# Fitting a helical minibinder to nitrous oxide reductase

The site on this nitrous oxide reductase from Cytophagales poses a problem of mixed chemistry. Methionines and aromatic rings offer greasy surface to cover, but they lie mostly in loops, among charged side chains and backbone groups that need water or a hydrogen-bonding partner. All structures and outcomes here are inferred by computation, and none is measured.

Target sequence: MKNLALLIVAVSFIKCSVKPEPLQYSKDNCSFCKMTLMDDKFGGELVTKKGKIFKFDDLKCMTIFMNSGEGKANEYVYSVTVNYAHVADEFDLIPTEGAFFLESPEVKSPMAGNVAAFQSKEDAEKFQKQWNATTLTWNELLNRFK

Starting binder, 69 residues: GKMTKEELIKEISELLDKYPDEPLEIMEYLYKVLGKEPTEFEKEYYKAAGKDRVELVRKRFKKIIEENQ

Backbone model:
Amino acid sequence: MKNLALLIVAVSFIKCSVKPEPLQYSKDNCSFCKMTLMDDKFGGELVTKKGKIFKFDDLKCMTIFMNSGEGKANEYVYSVTVNYAHVADEFDLIPTEGAFFLESPEVKSPMAGNVAAFQSKEDAEKFQKQWNATTLTWNELLNRFK
Amino acid sequence: GKMTKEELIKEISELLDKYPDEPLEIMEYLYKVLGKEPTEFEKEYYKAAGKDRVELVRKRFKKIIEENQ
């Protein structure tokens, strides 16, 4: 009885993993500009400590939201975005802290942020050359559109 | 059987590439299929292109920021 309860608790800790929600293109609306998410090469999501979820169609919307109004006051436990180079129709969102960001007029994001995020440095270097892009860290991007 | 919404969006994107002069009508059809009503801003967004769309977006952001100060 006592050993079974300890095993159940231990298994619960191993399986208790909180992940961001998938972005539902054609259904979800951007929390900032209110447009329907339509382009699956772009997007972002914030999850607050209180469990509230904000979704975005462009990293510009996401970063402006984080720096203004309600968004500025929140404490976030997840900050995630779309890997531009994803190949599958279903894909996991990637953390913004570890992502590689490129800015270029060639990046036709929905709200003209012109920023794409990449999971791998190799893909980022490939597209940087292709677009003649500027590289940004997440902290630099957070200050880009103030 | 039925086309997924993601497949439909992809098809609509292809139609917009082929018929660039009909963007609003195609996007209104898409929203009808999705069971959504497009906002006035969404209608203007899909009607605009190039520099006009960028300016529309800039004005939208300015308005949102001002309303949330």

Each variant is built on and compared with the parent sequence, the best design up to that point.

## The loop after helix 2, and helix 3

Binder Lys36 to Tyr is predicted to be very harmful. The lysine, in a loop, hydrogen bonds to target Asn29 and Thr36 and rests against the threonine. With tyrosine there is no reliable binding mode, perhaps because a broad, rigid ring fits this polar spot poorly.

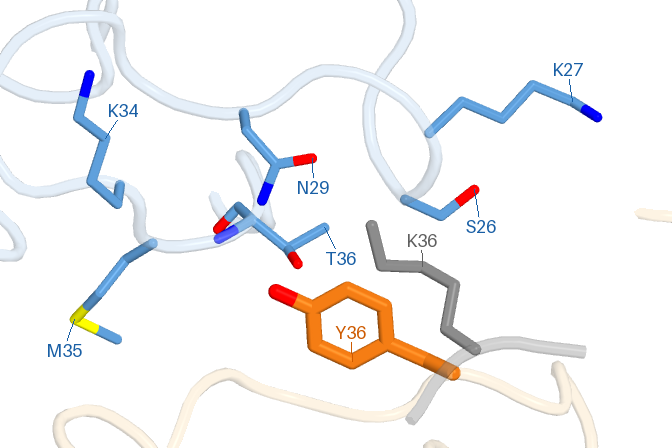
Lys36 to Tyr, overlaid on the parent pose near target Asn29 and Thr36, with the old side chain gray, the new one orange and target residues blue. Here and below, any dashes link polar atoms that lie close in one sampled model; a bond that most other predictions lack is treated as absent in the text.

In binder helix 3, Phe41 to Lys is also predicted to do great harm. The phenylalanine lies against target Met35 and Met111, whose flexible sulfur-containing chains pair well with aromatic rings. Lysine probably brings a charge into that nonpolar contact, and the complex becomes uncertain.

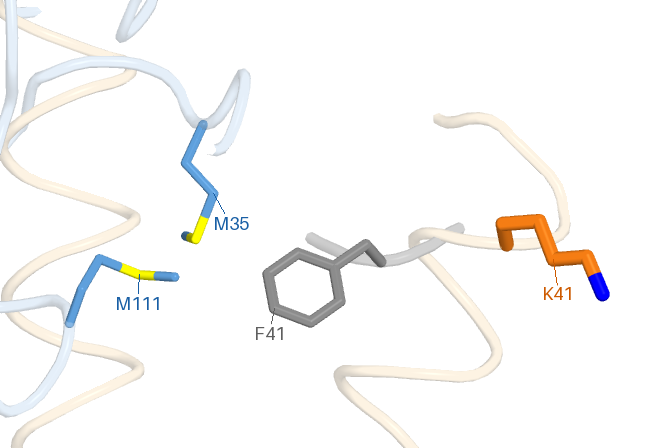
Phe41 to Lys, overlaid on the parent pose beside target Met35 and Met111.

## Helices 1 and 4

Binder Lys5 to Tyr, in helix 1, is predicted to be helpful. Lysine has no lasting contact, whereas tyrosine leans on target Tyr25 and hydrogen bonds to the backbone of target Met38. A ring with a polar tip seems to suit this mixed surface. The gain comes even though binder Glu6 now approaches the like-charged target Asp89 and binder Lys36 stops packing against target Thr36. This variant becomes the parent sequence.

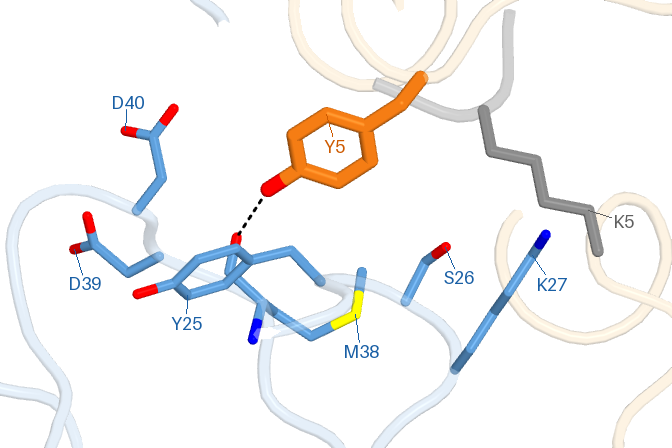
Lys5 to Tyr, with target Tyr25, Ser26 and Met38.

At the end of binder helix 4, Asn68 to Leu is predicted to be severely harmful. Asparagine only grazes target Gly69, yet the leucine variant has no dependable placement. So light a contact does not explain the loss.

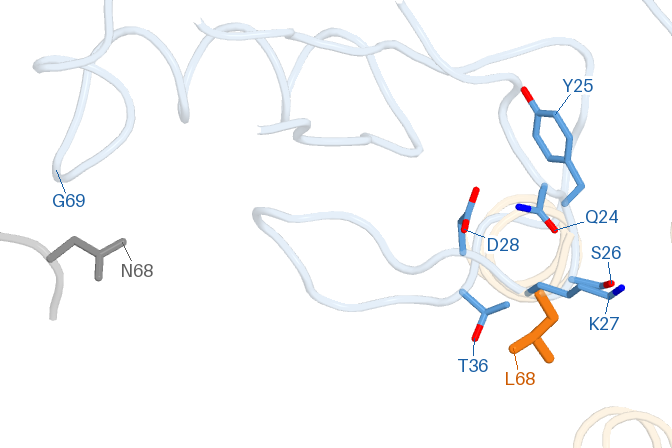
Asn68 to Leu, overlaid on the parent pose with target Tyr25, Ser26 and Gly69.

Great harm is likewise predicted for binder Phe61 to Leu. This helix 4 ring nestles among target Phe32, Lys60, Cys61, Ile64 and Met111. Leucine is hydrophobic too, but the model cannot place the variant with confidence, which suggests that the pocket needs the ring's size or flat shape.

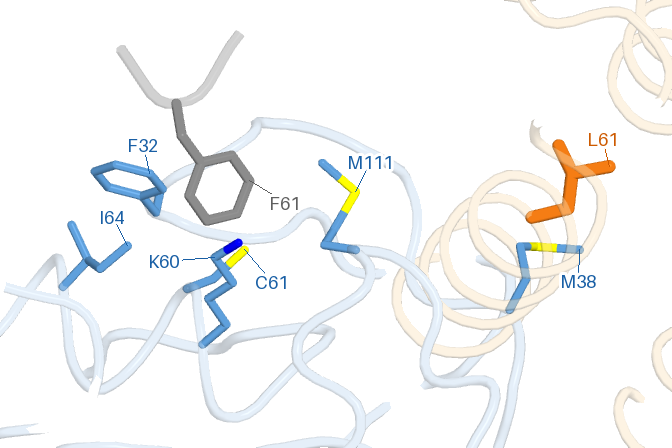
Phe61 to Leu, overlaid on the parent pose among target Phe32, Lys60, Cys61, Ile64 and Met111.

Binder Tyr5 to Trp is predicted to be harmless, with no real gain. Tryptophan gives up the hydrogen bond to the target Met38 backbone but spreads over target Tyr25, Ser26 and Met38, and binder Lys36 settles back against target Thr36. Broader packing may offset the lost bond. The parent sequence keeps Tyr5.

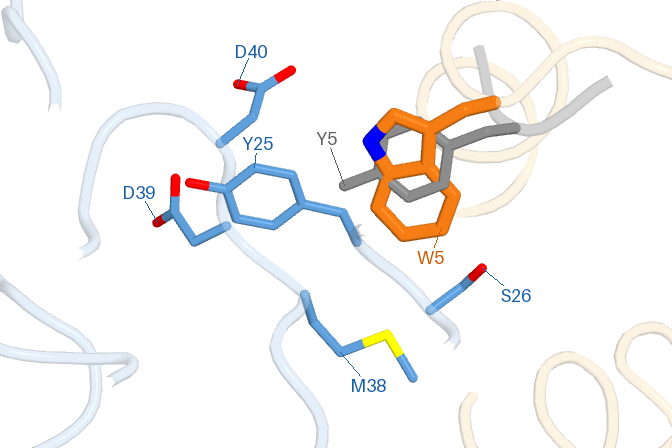
Tyr5 to Trp, with target Tyr25, Ser26 and Met38.

## The loop facing target Asn29

The prediction for binder Lys36 to Ser is neutral. Serine loses the hydrogen bonds to target Asn29 and Thr36 and makes no steady contact of its own, so those bonds appear dispensable. Lys36 stays in the parent sequence.

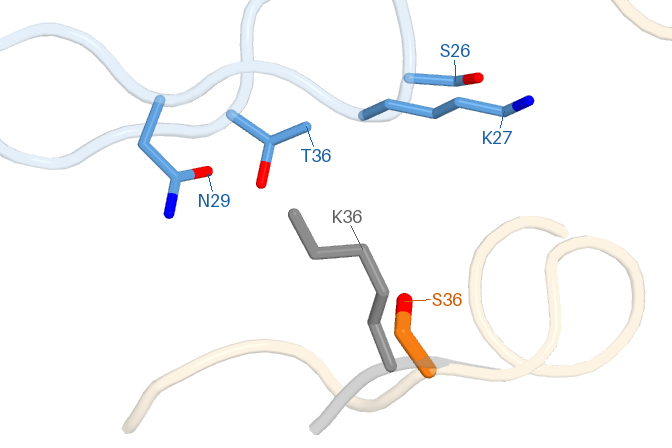
Lys36 to Ser, near target Asn29 and Thr36.

Binder Lys36 to Glu is predicted to be strongly harmful, and no convincing complex emerges. Since serine does without the same hydrogen bonds, the trouble probably lies in what is introduced: a negative charge here, and bulk in the case of tyrosine.

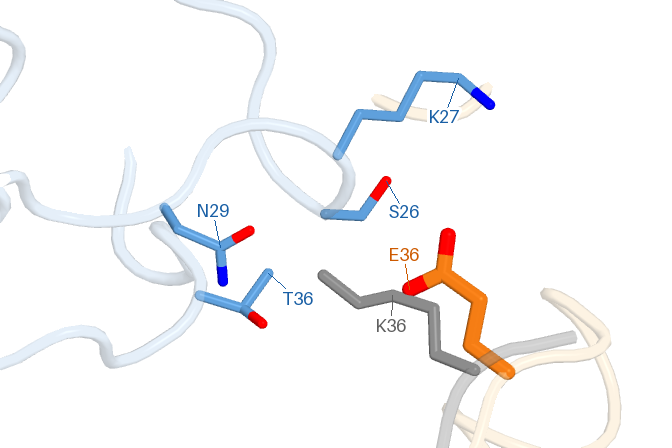
Lys36 to Glu, near target Ser26, Lys27, Asn29 and Thr36.

## Along helix 1 and across the helical face

Binder Ser13 to Asn, in helix 1, is predicted to help. Neither side chain holds a steady contact with the target, so any effect seems indirect. Elsewhere, binder Lys36 regains its packing against target Thr36, and binder Ile64 reaches target Cys33. Asn13 joins Tyr5 in the parent sequence.

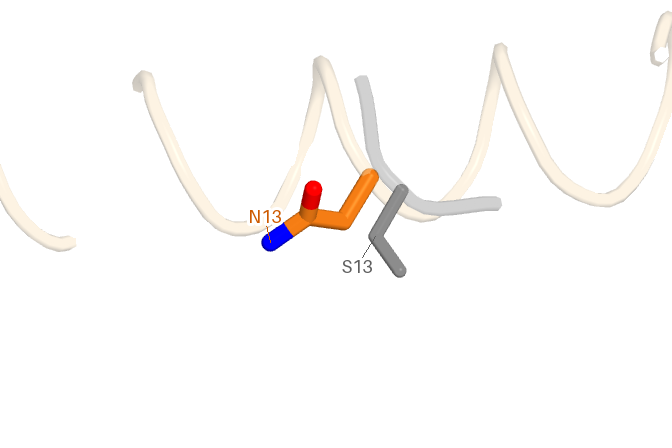
Ser13 to Asn, with no target residue near enough to draw.

On this new parent, binder Phe61 to Leu is again predicted to be very harmful. The ring still occupies the pocket around target Phe32, Cys61 and Met111, and leucine again leaves the binding mode unresolved. The repeat supports a need for more than hydrophobicity alone.

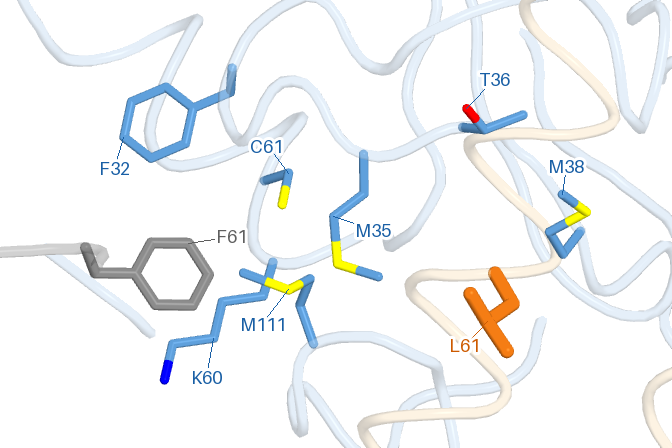
Phe61 to Leu, overlaid on the parent pose with target Phe32, Lys60, Cys61 and Met111.

Binder Glu6 to Met is predicted to do serious harm. The helix 1 glutamate touches target Asp89, so removing its charge might be expected to relieve repulsion. Instead the variant has no trustworthy pose, a result that the contacts do not account for.

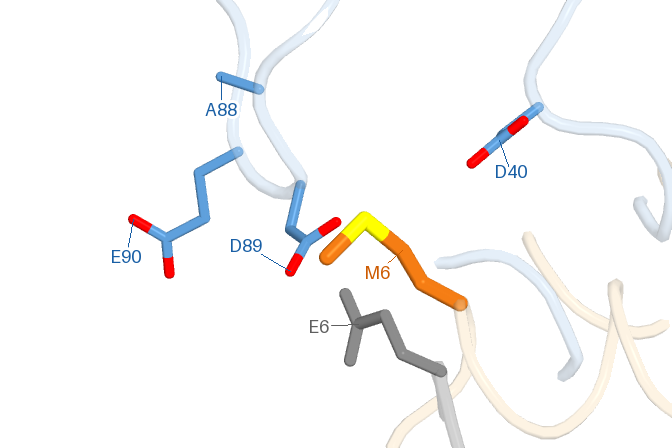
Glu6 to Met, overlaid on the parent pose near target Asp40 and Asp89.

One turn along, binder Ile9 to Phe is predicted to be highly harmful. Isoleucine touches target Ser26 in the starting design but has no persistent contact in this parent. The phenylalanine variant cannot be placed reliably, possibly because the larger ring crowds the nearby target loop.

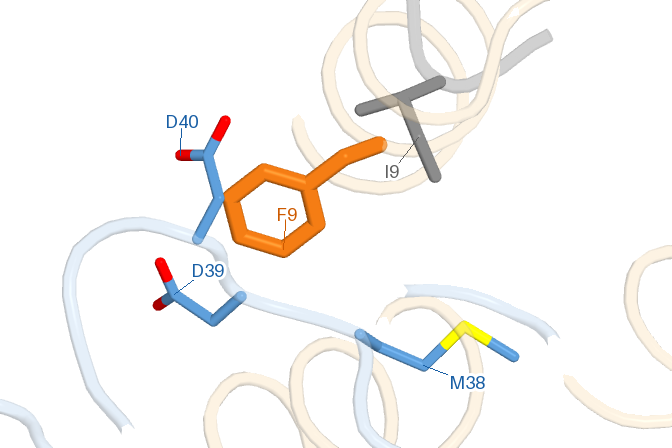
Ile9 to Phe, overlaid on the parent pose beside target Met38, Asp39 and Asp40.

In binder helix 2, Leu30 to Gln is predicted to be harmful, though less drastically. Both side chains lie against target Met38, but a polar amide is probably a poorer partner for methionine. Binder Tyr5 also loses the contact it has with target Ser26 in this parent.

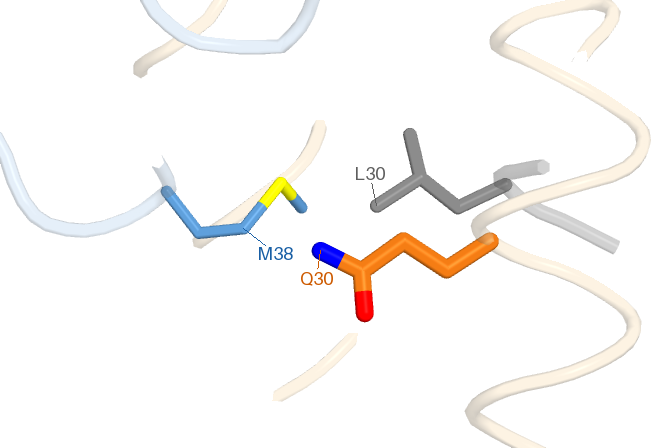
Leu30 to Gln, beside target Met38.

For binder Tyr5 to Met, the predicted harm is large. Tyrosine covers target Tyr25 and Ser26 and bonds to the target Met38 backbone, while methionine yields no credible complex. Given that tryptophan matches tyrosine and lysine does less well, the position seems to favor an aromatic ring.

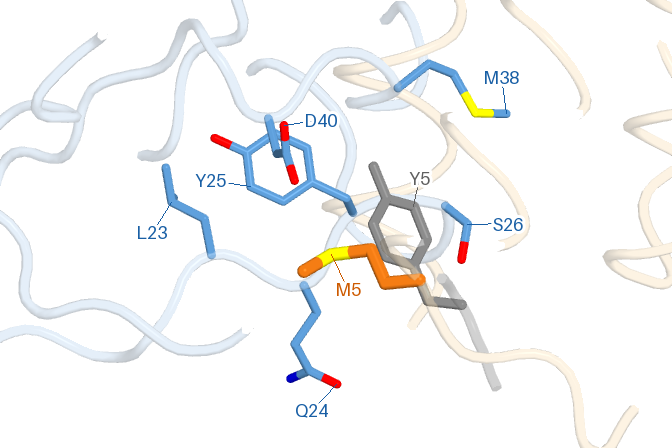
Tyr5 to Met, overlaid on the parent pose with target Tyr25, Ser26 and Met38.

## Contacts spread over the binder

Together, the binder substitutions Tyr5 to Glu, Tyr31 to Ile, Tyr45 to Leu and Val57 to Leu are predicted to be very harmful. Besides the Tyr5 contacts, they disturb Tyr31 in helix 2 against target Met38, and Val57 in helix 4 against target Met111. They also remove Tyr45 in helix 3, which covers target Met35 and Pro110 and hydrogen bonds to the proline's backbone. No pose is dependable. Losing several rings is a plausible cause, but no single substitution can be blamed.

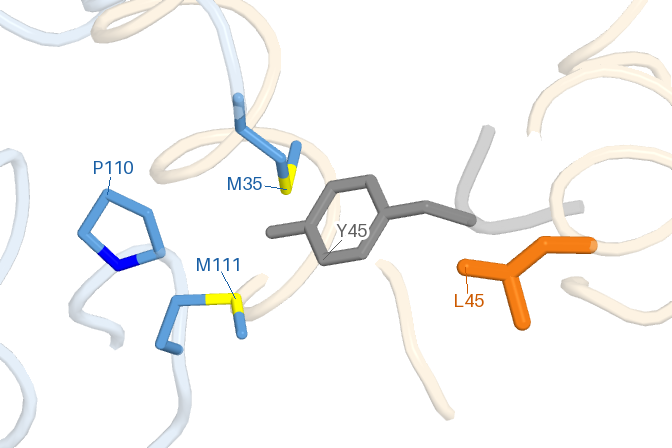
Tyr45 to Leu, overlaid on the parent pose with target Met35, Pro110 and Met111.

The combination of binder Glu6 to Met, Pro20 to Val, Met27 to Tyr and Asn68 to Leu is predicted to be greatly helpful. Met6 trades the like-charge contact with target Asp89 for nonpolar packing against target Phe91. Val20, in a loop, meets target Lys108, where proline has no steady partner. Position 27 in helix 2 has no lasting contact before or after, and Leu68 only brushes target Phe32, Ser68 and Gly69.

Helix 1 also changes its contacts. Binder Tyr5 gives up its earlier packing and its bond to target Met38 for a hydrogen bond to the target Tyr25 backbone, while binder Ile9 now rests on target Tyr25 and Asp40. Met6 and Leu68 are each predicted to be very harmful alone in earlier parents, so their effects evidently depend on context, and the credit belongs to the set. All four substitutions are kept.

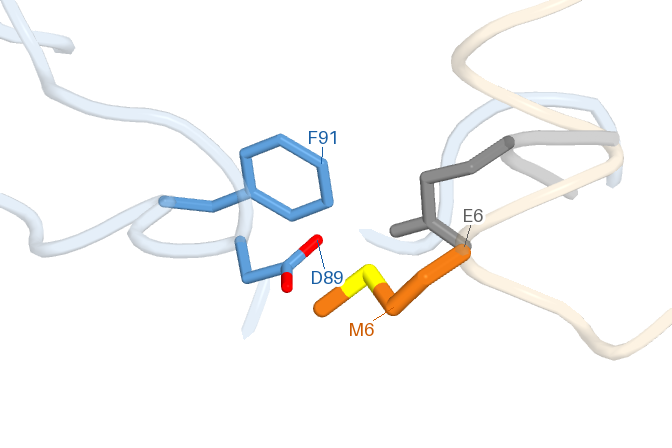
Glu6 to Met, with target Asp89 and Phe91.

## The resulting interface

This variant is the best overall, with a confidently modelled interface and a predicted fit far better than the start. It carries Tyr5, Met6, Asn13, Val20, Tyr27 and Leu68.

Final binder: GKMTYMELIKEINELLDKYVDEPLEIYEYLYKVLGKEPTEFEKEYYKAAGKDRVELVRKRFKKIIEELQ

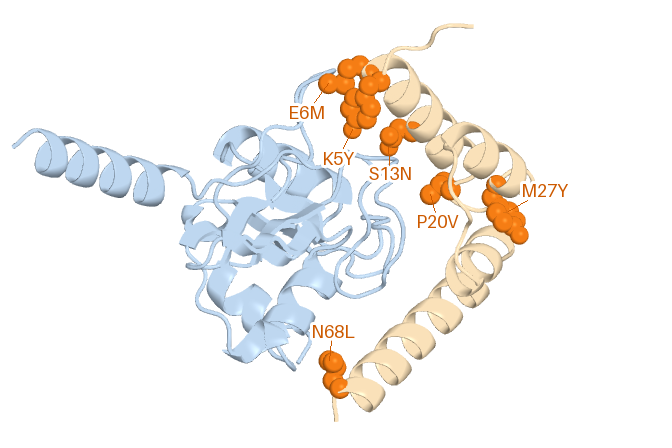
The final complex, with the target pale blue, the binder pale orange and side chains that differ from the start as orange spheres.

The predictions favor aromatic rings on the target's hydrophobic patches: binder Phe61 in the pocket formed by target Phe32, Cys61, Ile64 and Met111, and binder Phe41 across target Met35 and Met111. Binder position 5 does best with tyrosine or tryptophan near target Tyr25, and position 30 prefers leucine to glutamine near target Met38.

Polar groups complete the modelled interface, although these bonds are not tested individually. Binder Asn13 now hydrogen bonds to the backbone of target Met38 and Asp40, and binder Asp17 forms a salt bridge with target Lys41. Binder Glu42 bonds to target Thr36, binder Tyr45 to the target Pro110 backbone, and binder Arg60 to the target Cys33 backbone.

On the binder, the predictions argue against leucine at 61, lysine at 41, methionine at 5 and phenylalanine at 9. Position 36 accepts lysine or serine but disfavors tyrosine and glutamate. Met6 and Leu68 are favored only in combination, alongside Val20 and Tyr27.